Q: How does a small helical protein hold on to a surface where charged groups, amides and aromatic rings lie side by side?

A: It has to cover the greasy patches while giving polar groups new partners for the water they lose. That is the problem this site on 6-carboxy-5,6,7,8-tetrahydropterin synthase poses for a 67-residue minibinder. All structures and binding effects here are computed, not measured.

Q: The target sequence is: MAKYYSKKKYGHERGLSAAFRQWSAESHCRFIHGYSLEFEFVFGAHELDENNWVVDFGGLKELELWLRQNFDHKTLVAFDDPMYSAFEDMHEKGIINMVSVKSTGCEMFANMAMEYASDMIRDLYGGRCWVESVSVREHGSNSAICRRE

The starting binder is: GMSPEARRRLLFILRRAAEDVEQVAEDYPRNLRRTGDERGDLEEAAVQLRVAVRDFRDRLRQLLESQ

Here is the predicted structure of the unmutated complex.
């Protein structure tokens, strides 16, 4: 358990507007739908740096760029979606801007962001601090969290 | 062996990575003209390249795990 935590939120005002479907669902989530996603990163540390920070929030440009490249006006398609070729065709025709992923859904997007941010933080800070959790909110009511193992 | 479908998906993610790298080369001269901050714009380009490479590595791993 860390002595210190700090948070960075990328709210829906950042325009991370993503479309996707969960193709195996029995519910209407099997249809393409979209949300302005919100991401919240919690960073943990036992010790602060020389400026008494867990992380330098000004140094997180790489994370924001990664979020934009994967979620900003993107259509995310699972590699195993039976209709993958149809989405690819729409991308080639300029109708969608497609990003291929292992799986879709807020839990999986939180896992993707956890993996990326953890690798980035490890490179920037070694082991003094880490990503404790990533939360993804698809709408005011629904969110998912991926926690550090 | 990789299936024909997996090869097509690999080619897709490779093309996306190449587009990201090409975009950095297109953006840098434009940004420099706009800002005039040569060191800051070079650091931004380096960040963009690092993101492209790291994202491709992660996407490749995801593809292989989905096989």

Does F12N+E44Q make it a weaker binder?

A: Yes, it is predicted to be weaker, so the starting design remains the current lead. In the binder's first helix, Phe12 rests against the target's Glu88, His91 and Met98, whereas Asn12 offers only a hydrogen bond to target Ser100. In the second helix, Glu44 just grazes target Lys61, and Gln44 has no lasting partner. Lost aromatic packing is the likelier cause, though the mutations are not separated.

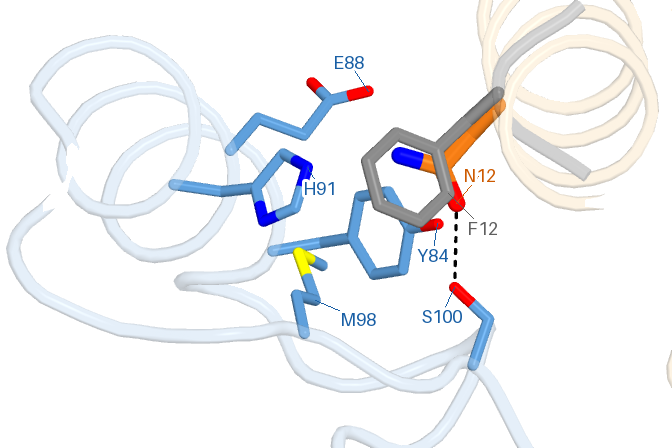
F12N, with the old side chain gray, the new one orange, and target Tyr84, Glu88, His91, Met98 and Ser100 blue. These views use one predicted model apiece and draw its polar contacts as dashes; the text goes by what most predictions agree on, which may be fewer bonds.

Q: If the binder carried R16F+V47T, would its binding get stronger?

A: No, it is expected to weaken, and the pair is dropped. Binder Arg16 hydrogen-bonds to target Asn97 and the Met98 backbone. Phenylalanine cannot make those bonds and leans on target His91 instead. Binder Thr47 touches target Glu62 much as valine does, so suspicion falls mainly on position 16.

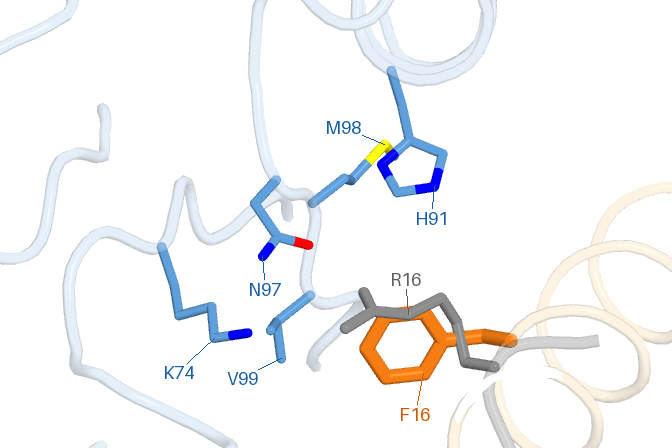
R16F beside target His91, Asn97 and Met98.

Q: Does R9K+E65P leave binding intact?

A: Yes, and it improves predicted binding, making this variant the current lead. Binder Lys9 keeps arginine's hydrogen bond to the target's Phe79 backbone and its contact with Tyr84. Pro65, in the binder's tail, gives up a salt bridge to target Lys102. Among other shifts, binder Glu19 gains a hydrogen bond to target His91, and binder Arg61 loses its salt bridge to target Glu115. These contacts do not clearly explain the gain.

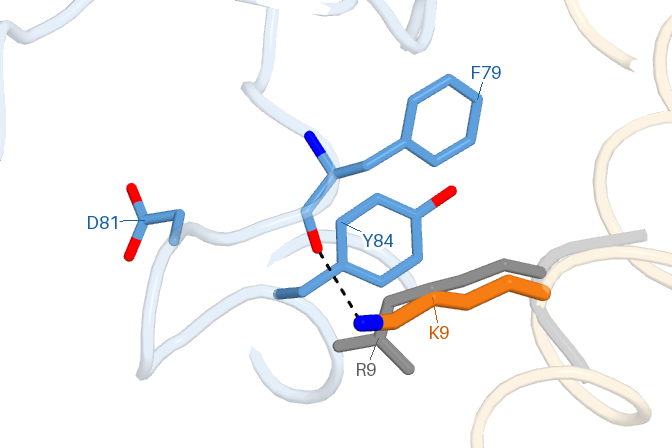
R9K beside target Phe79, Asp81 and Tyr84.

Q: Is V51M+R54E an improvement or a regression over the current lead?

A: A large predicted regression, so it is discarded. In the current lead, Val51 nestles against target Glu62, Trp66 and Gln69, while Arg54 lies on target Tyr116 and pairs with Glu62 and Asp123. The variant cannot be placed reliably, so its contacts are unknown. Glutamate would plausibly be repelled by those acids, and methionine may crowd its site.

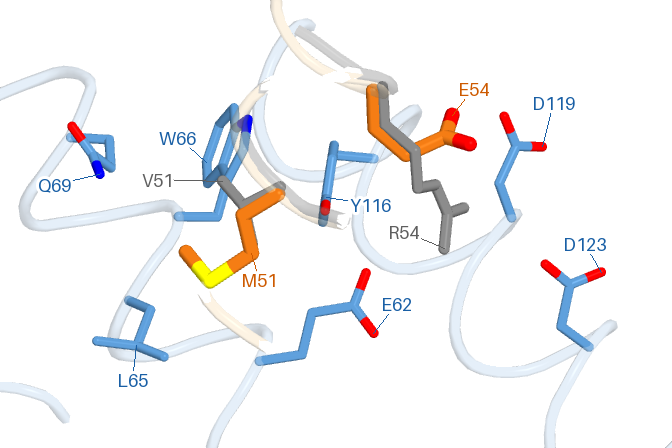
V51M+R54E laid onto the earlier design's pose, near target Glu62, Trp66, Tyr116 and Asp123.

Q: What consequence does E19D have for binding?

A: Modelled binding becomes weaker, so Glu19 stays. Aspartate has the same charge but is one carbon shorter, and the hydrogen bond to target His91 disappears, suggesting that reach matters. Binder Arg16 also switches from target Asn97 and Met98 to Gln69 and Asn70, which may contribute.

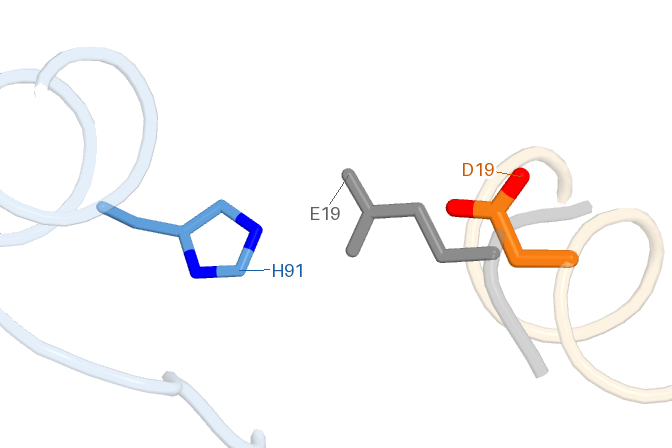
E19D beside target His91.

Q: Does R16Q+R50M weaken the binder?

A: Yes, severely in the prediction, and neither mutation is kept. The current lead uses Arg16 to bond with target Asn97 and Met98, and Arg50 for a salt bridge to target Glu62. No trustworthy arrangement emerges for the variant. Methionine cannot form a salt bridge and glutamine is shorter than arginine, so either could be costly.

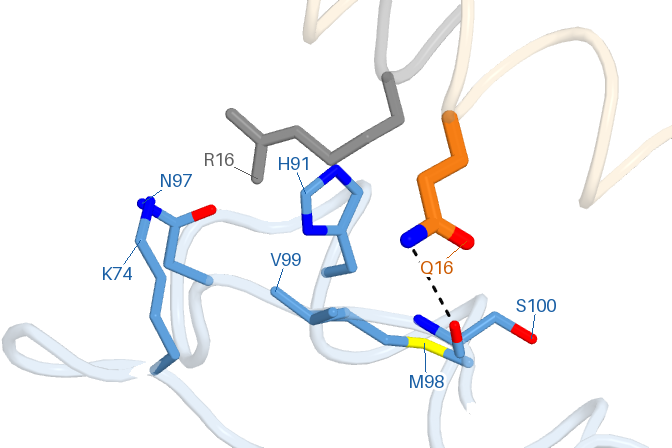
R16Q near target His91, Asn97, Met98 and Val99.

Q: Would L32V make binding stronger?

A: No, computed binding stays about the same, and Leu32 is retained. Neither leucine nor valine at this first-helix position makes steady contact with the target. New contacts elsewhere, from binder Asp20 to target Gln69 and binder Arg59 to target Val101, bring no evident benefit.

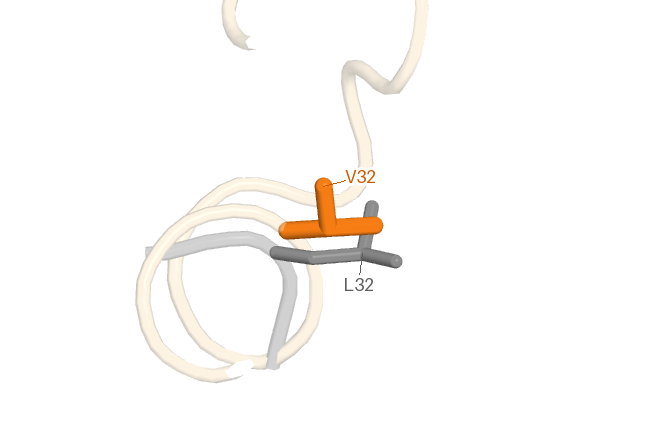
L32V, with no target residue close enough to be drawn.

Q: Does binding survive D55N?

A: Yes, and it is predicted to improve, so Asn55 joins the current lead. In the binder's second helix, Asp55 hydrogen-bonds to target Trp66 and Asn70. Asparagine keeps both and adds Gln69. An amide can donate as well as accept hydrogen bonds and is cheaper to bury than a charge, which probably suits this neutral patch. Binder Val51 also regains contact with target Leu65, while binder Arg57 loses a salt bridge to target Asp119.

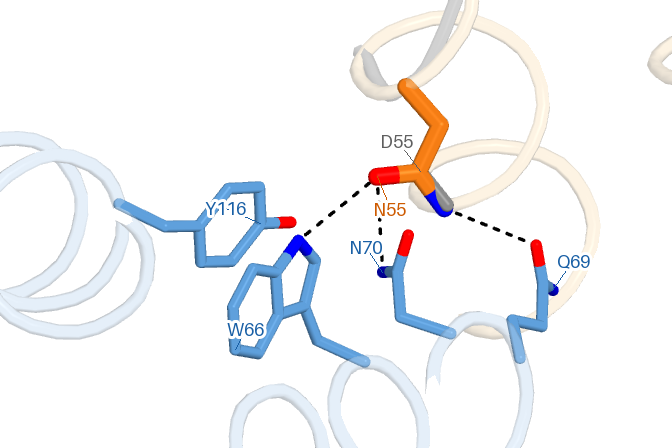
D55N among target Trp66, Gln69, Asn70 and Tyr116.

Q: Is R59Y a step forward or back from the current lead?

A: A large step back in predicted binding, so Arg59 stays. From the second helix, this arginine hydrogen-bonds to target Asn70 and the Ser100 backbone. Tyrosine keeps the Asn70 bond and touches Val99 but loses Ser100, and binder Gln48 loses its backbone bond to target Gln69. A rigid, neutral ring may be a poor substitute for arginine's flexible reach and charged tip.

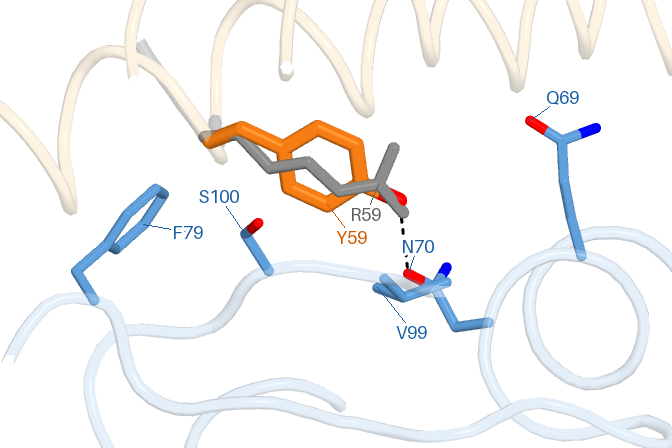
R59Y near target Asn70, Phe79, Val99 and Ser100.

Q: What does R16L+D20E do to binding?

A: It weakens it in the model, and the pair is set aside. Binder Leu16 touches target His91, giving up arginine's bonds to Asn97 and Met98 and its contact with Val99. Binder Glu20 stays against target Gln69 and adds a salt bridge to Lys74. That addition apparently cannot make up for the losses.

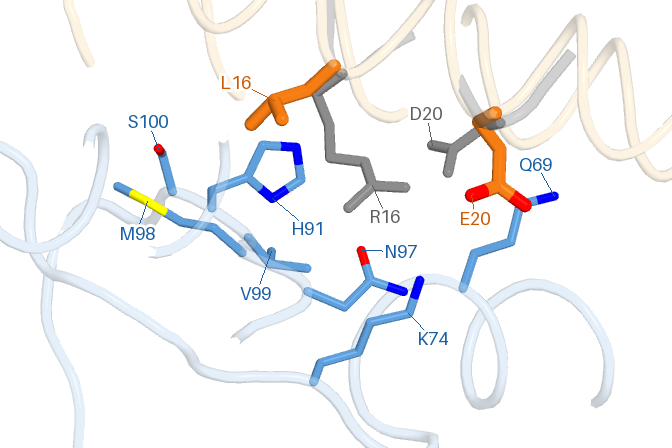
R16L+D20E near target Gln69, Lys74, His91, Asn97 and Met98.

Q: Does Q62P make this a weaker binder?

A: No, predicted binding is essentially unchanged, and the current lead stands. Near the end of the second helix, proline keeps glutamine's contact with target Phe79 but loses the packing and backbone hydrogen bond at Lys102. Binder Arg59 also lets go of target Ser100. These contacts seem dispensable, so the Ser100 bond alone is unlikely to explain R59Y.

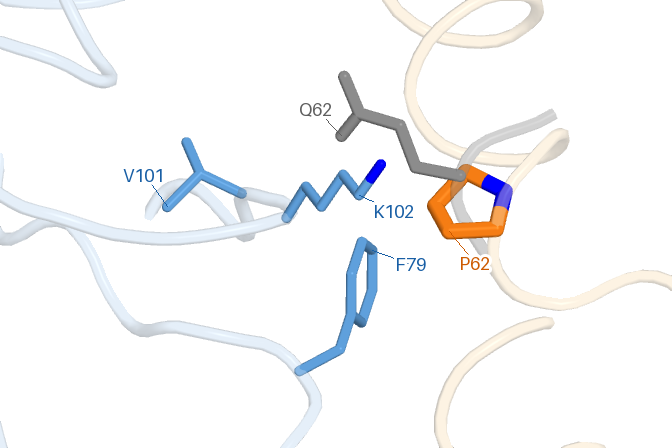
Q62P beside target Phe79, Val101 and Lys102.

Q: With D41S+Q62E, would binding get stronger?

A: Yes, it is expected to, and this variant becomes the current lead. Binder position 41 has no stable target partner before or after. Binder Glu62 still lies against target Phe79 and Lys102, though without the backbone bond, and binder Arg15 gains packing against target Glu92. A negative charge near Lys102 might help, but no salt bridge appears there, and neither mutation can be credited alone.

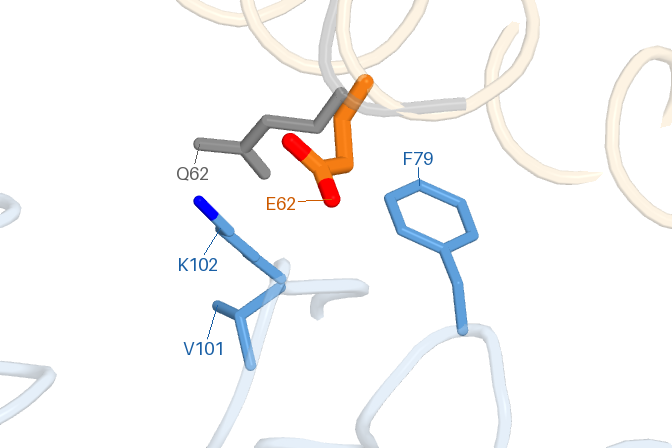
Q62E beside target Phe79, Val101 and Lys102.

Q: Does F12Y+R54Y leave binding intact?

A: No, it greatly impairs modelled binding and is rejected. Binder Tyr12 preserves phenylalanine's packing and adds a bond to the target's Met98 backbone. Binder Tyr54 stays on target Tyr116 and bonds to Asp119, but forfeits the Asp123 salt bridge. Binder Asp58 also ends up near the like-charged target Glu115. Removing a positive charge from this acidic region is a plausible cause, although burying the Tyr12 hydroxyl could carry its own cost.

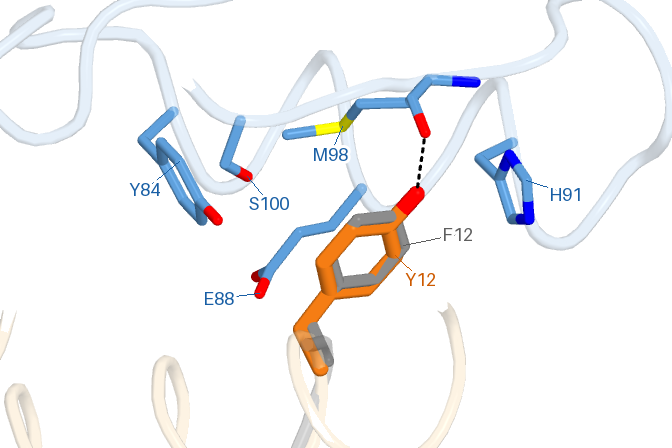
F12Y near target Glu88, His91 and Met98.

Q: Is E44K+R59W an improvement or a regression?

A: A large regression by prediction, so the current lead holds. Binder Glu44 now forms a salt bridge with target Lys61, which Lys44 exchanges for contact with Leu65. Binder Trp59 stays on target Phe79 and bonds to the Ser100 backbone, but loses Asn70. Both the charge reversal and the bulky ring could contribute.

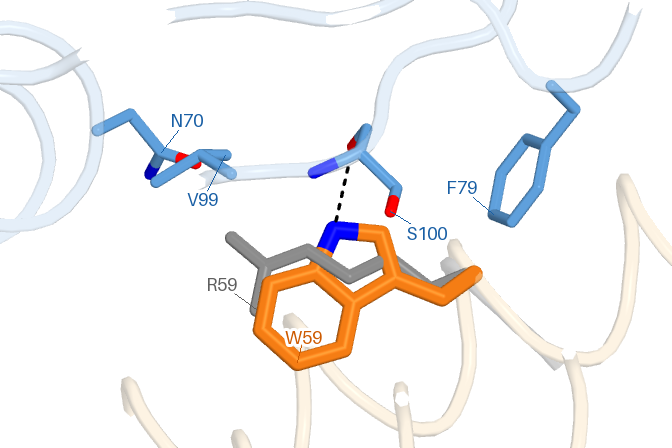
R59W near target Asn70, Phe79, Val99 and Ser100.

Q: How does I13M+R15Q affect binding?

A: Computed binding becomes much weaker, and neither mutation is carried forward. Binder Met13 touches target Phe79 as isoleucine does, while Gln15 only brushes target His91 and Glu92, losing arginine's salt bridge to the latter. Binder Arg59 also loses target Asn70, and binder Glu62 leaves target Phe79 and sits near the acidic Glu115. The cost may come from the lost charge pair, from disturbed packing around Phe79, or from both.

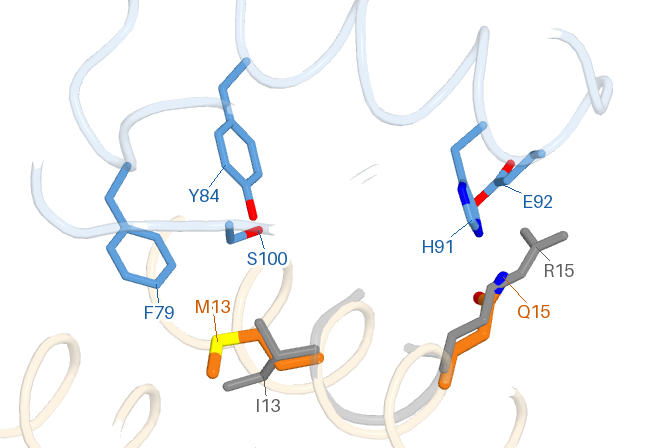
I13M+R15Q near target Phe79, His91 and Glu92.

Q: Is the binder weaker with R8K+R16N?

A: Yes, it is predicted to be, so the pair is dropped. Binder position 8 only skims the target with either side chain. Binder Asn16 bonds to target His91 in place of arginine's contacts with Asn97, Met98 and Val99. It is probably too short to reach that strand.

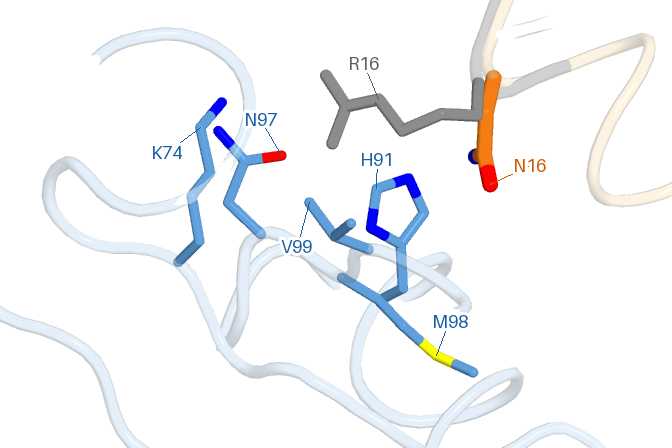
R16N near target His91, Asn97, Met98 and Val99.

Q: If the binder carried V51I+R59K, would it bind more strongly?

A: No, it is expected to bind far more weakly, and the variant is not kept. Binder Ile51 retains valine's contacts with target Leu65, Trp66 and Gln69 and adds target Glu62. Binder Lys59 touches target Phe79 and bonds to the Ser100 backbone but misses Asn70. Positive charge alone may not replace arginine, or isoleucine may overfill its site.

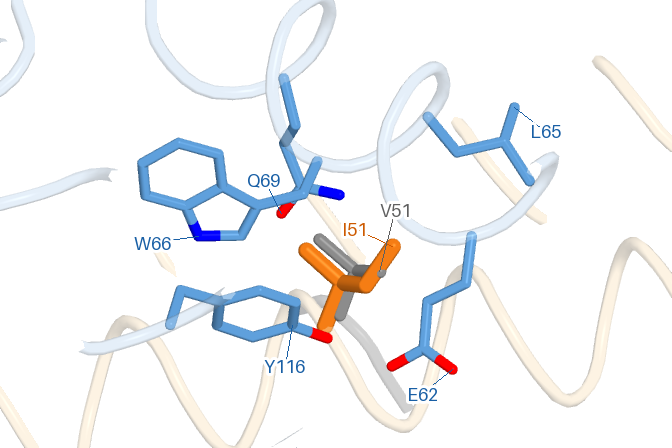
V51I among target Glu62, Leu65, Trp66 and Gln69.

Q: Which design comes out best overall?

A: The one carrying R9K+D41S+D55N+Q62E+E65P, which is predicted to bind far better than the start and has a confidently modelled interface. Its sequence is: GMSPEARRKLLFILRRAAEDVEQVAEDYPRNLRRTGDERGSLEEAAVQLRVAVRNFRDRLRELLPSQ

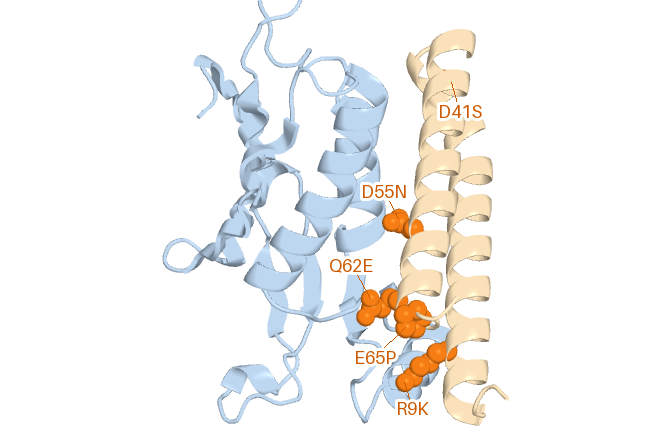
The whole final complex, with the target pale blue, the binder pale orange and the side chains that differ from the start as orange spheres.

Q: What does this target want from a binder?

A: On the binder's first helix, the predictions favor nonpolar packing flanked by long polar side chains. Phe12 lies on target Glu88, His91 and Met98, with Lys9 and Ile13 against target Phe79. Arg15 pairs with target Glu92, Arg16 reaches the target strand at Asn97 and Met98, and Glu19 reaches target His91.

On the second helix, they favor a compact Val51 against target Leu65 and Trp66, a neutral amide at 55 for target Trp66, Gln69 and Asn70, and Arg59 between target Asn70 and Phe79. Complementary charges surround these, with binder Glu44, Arg50 and Arg54 meeting target Lys61, Glu62 and Asp123 respectively. Binder positions 32, 41, 62 and 65 appear more forgiving.

The predictions argue against shortening binder Glu19, putting a ring at 59, stripping the ring from 12, or replacing the arginines at 15, 16, 50 and 54. Of these preferences, those at 19, 55 and 59 rest on single mutations, while the others are inferred from paired changes and modelled contacts.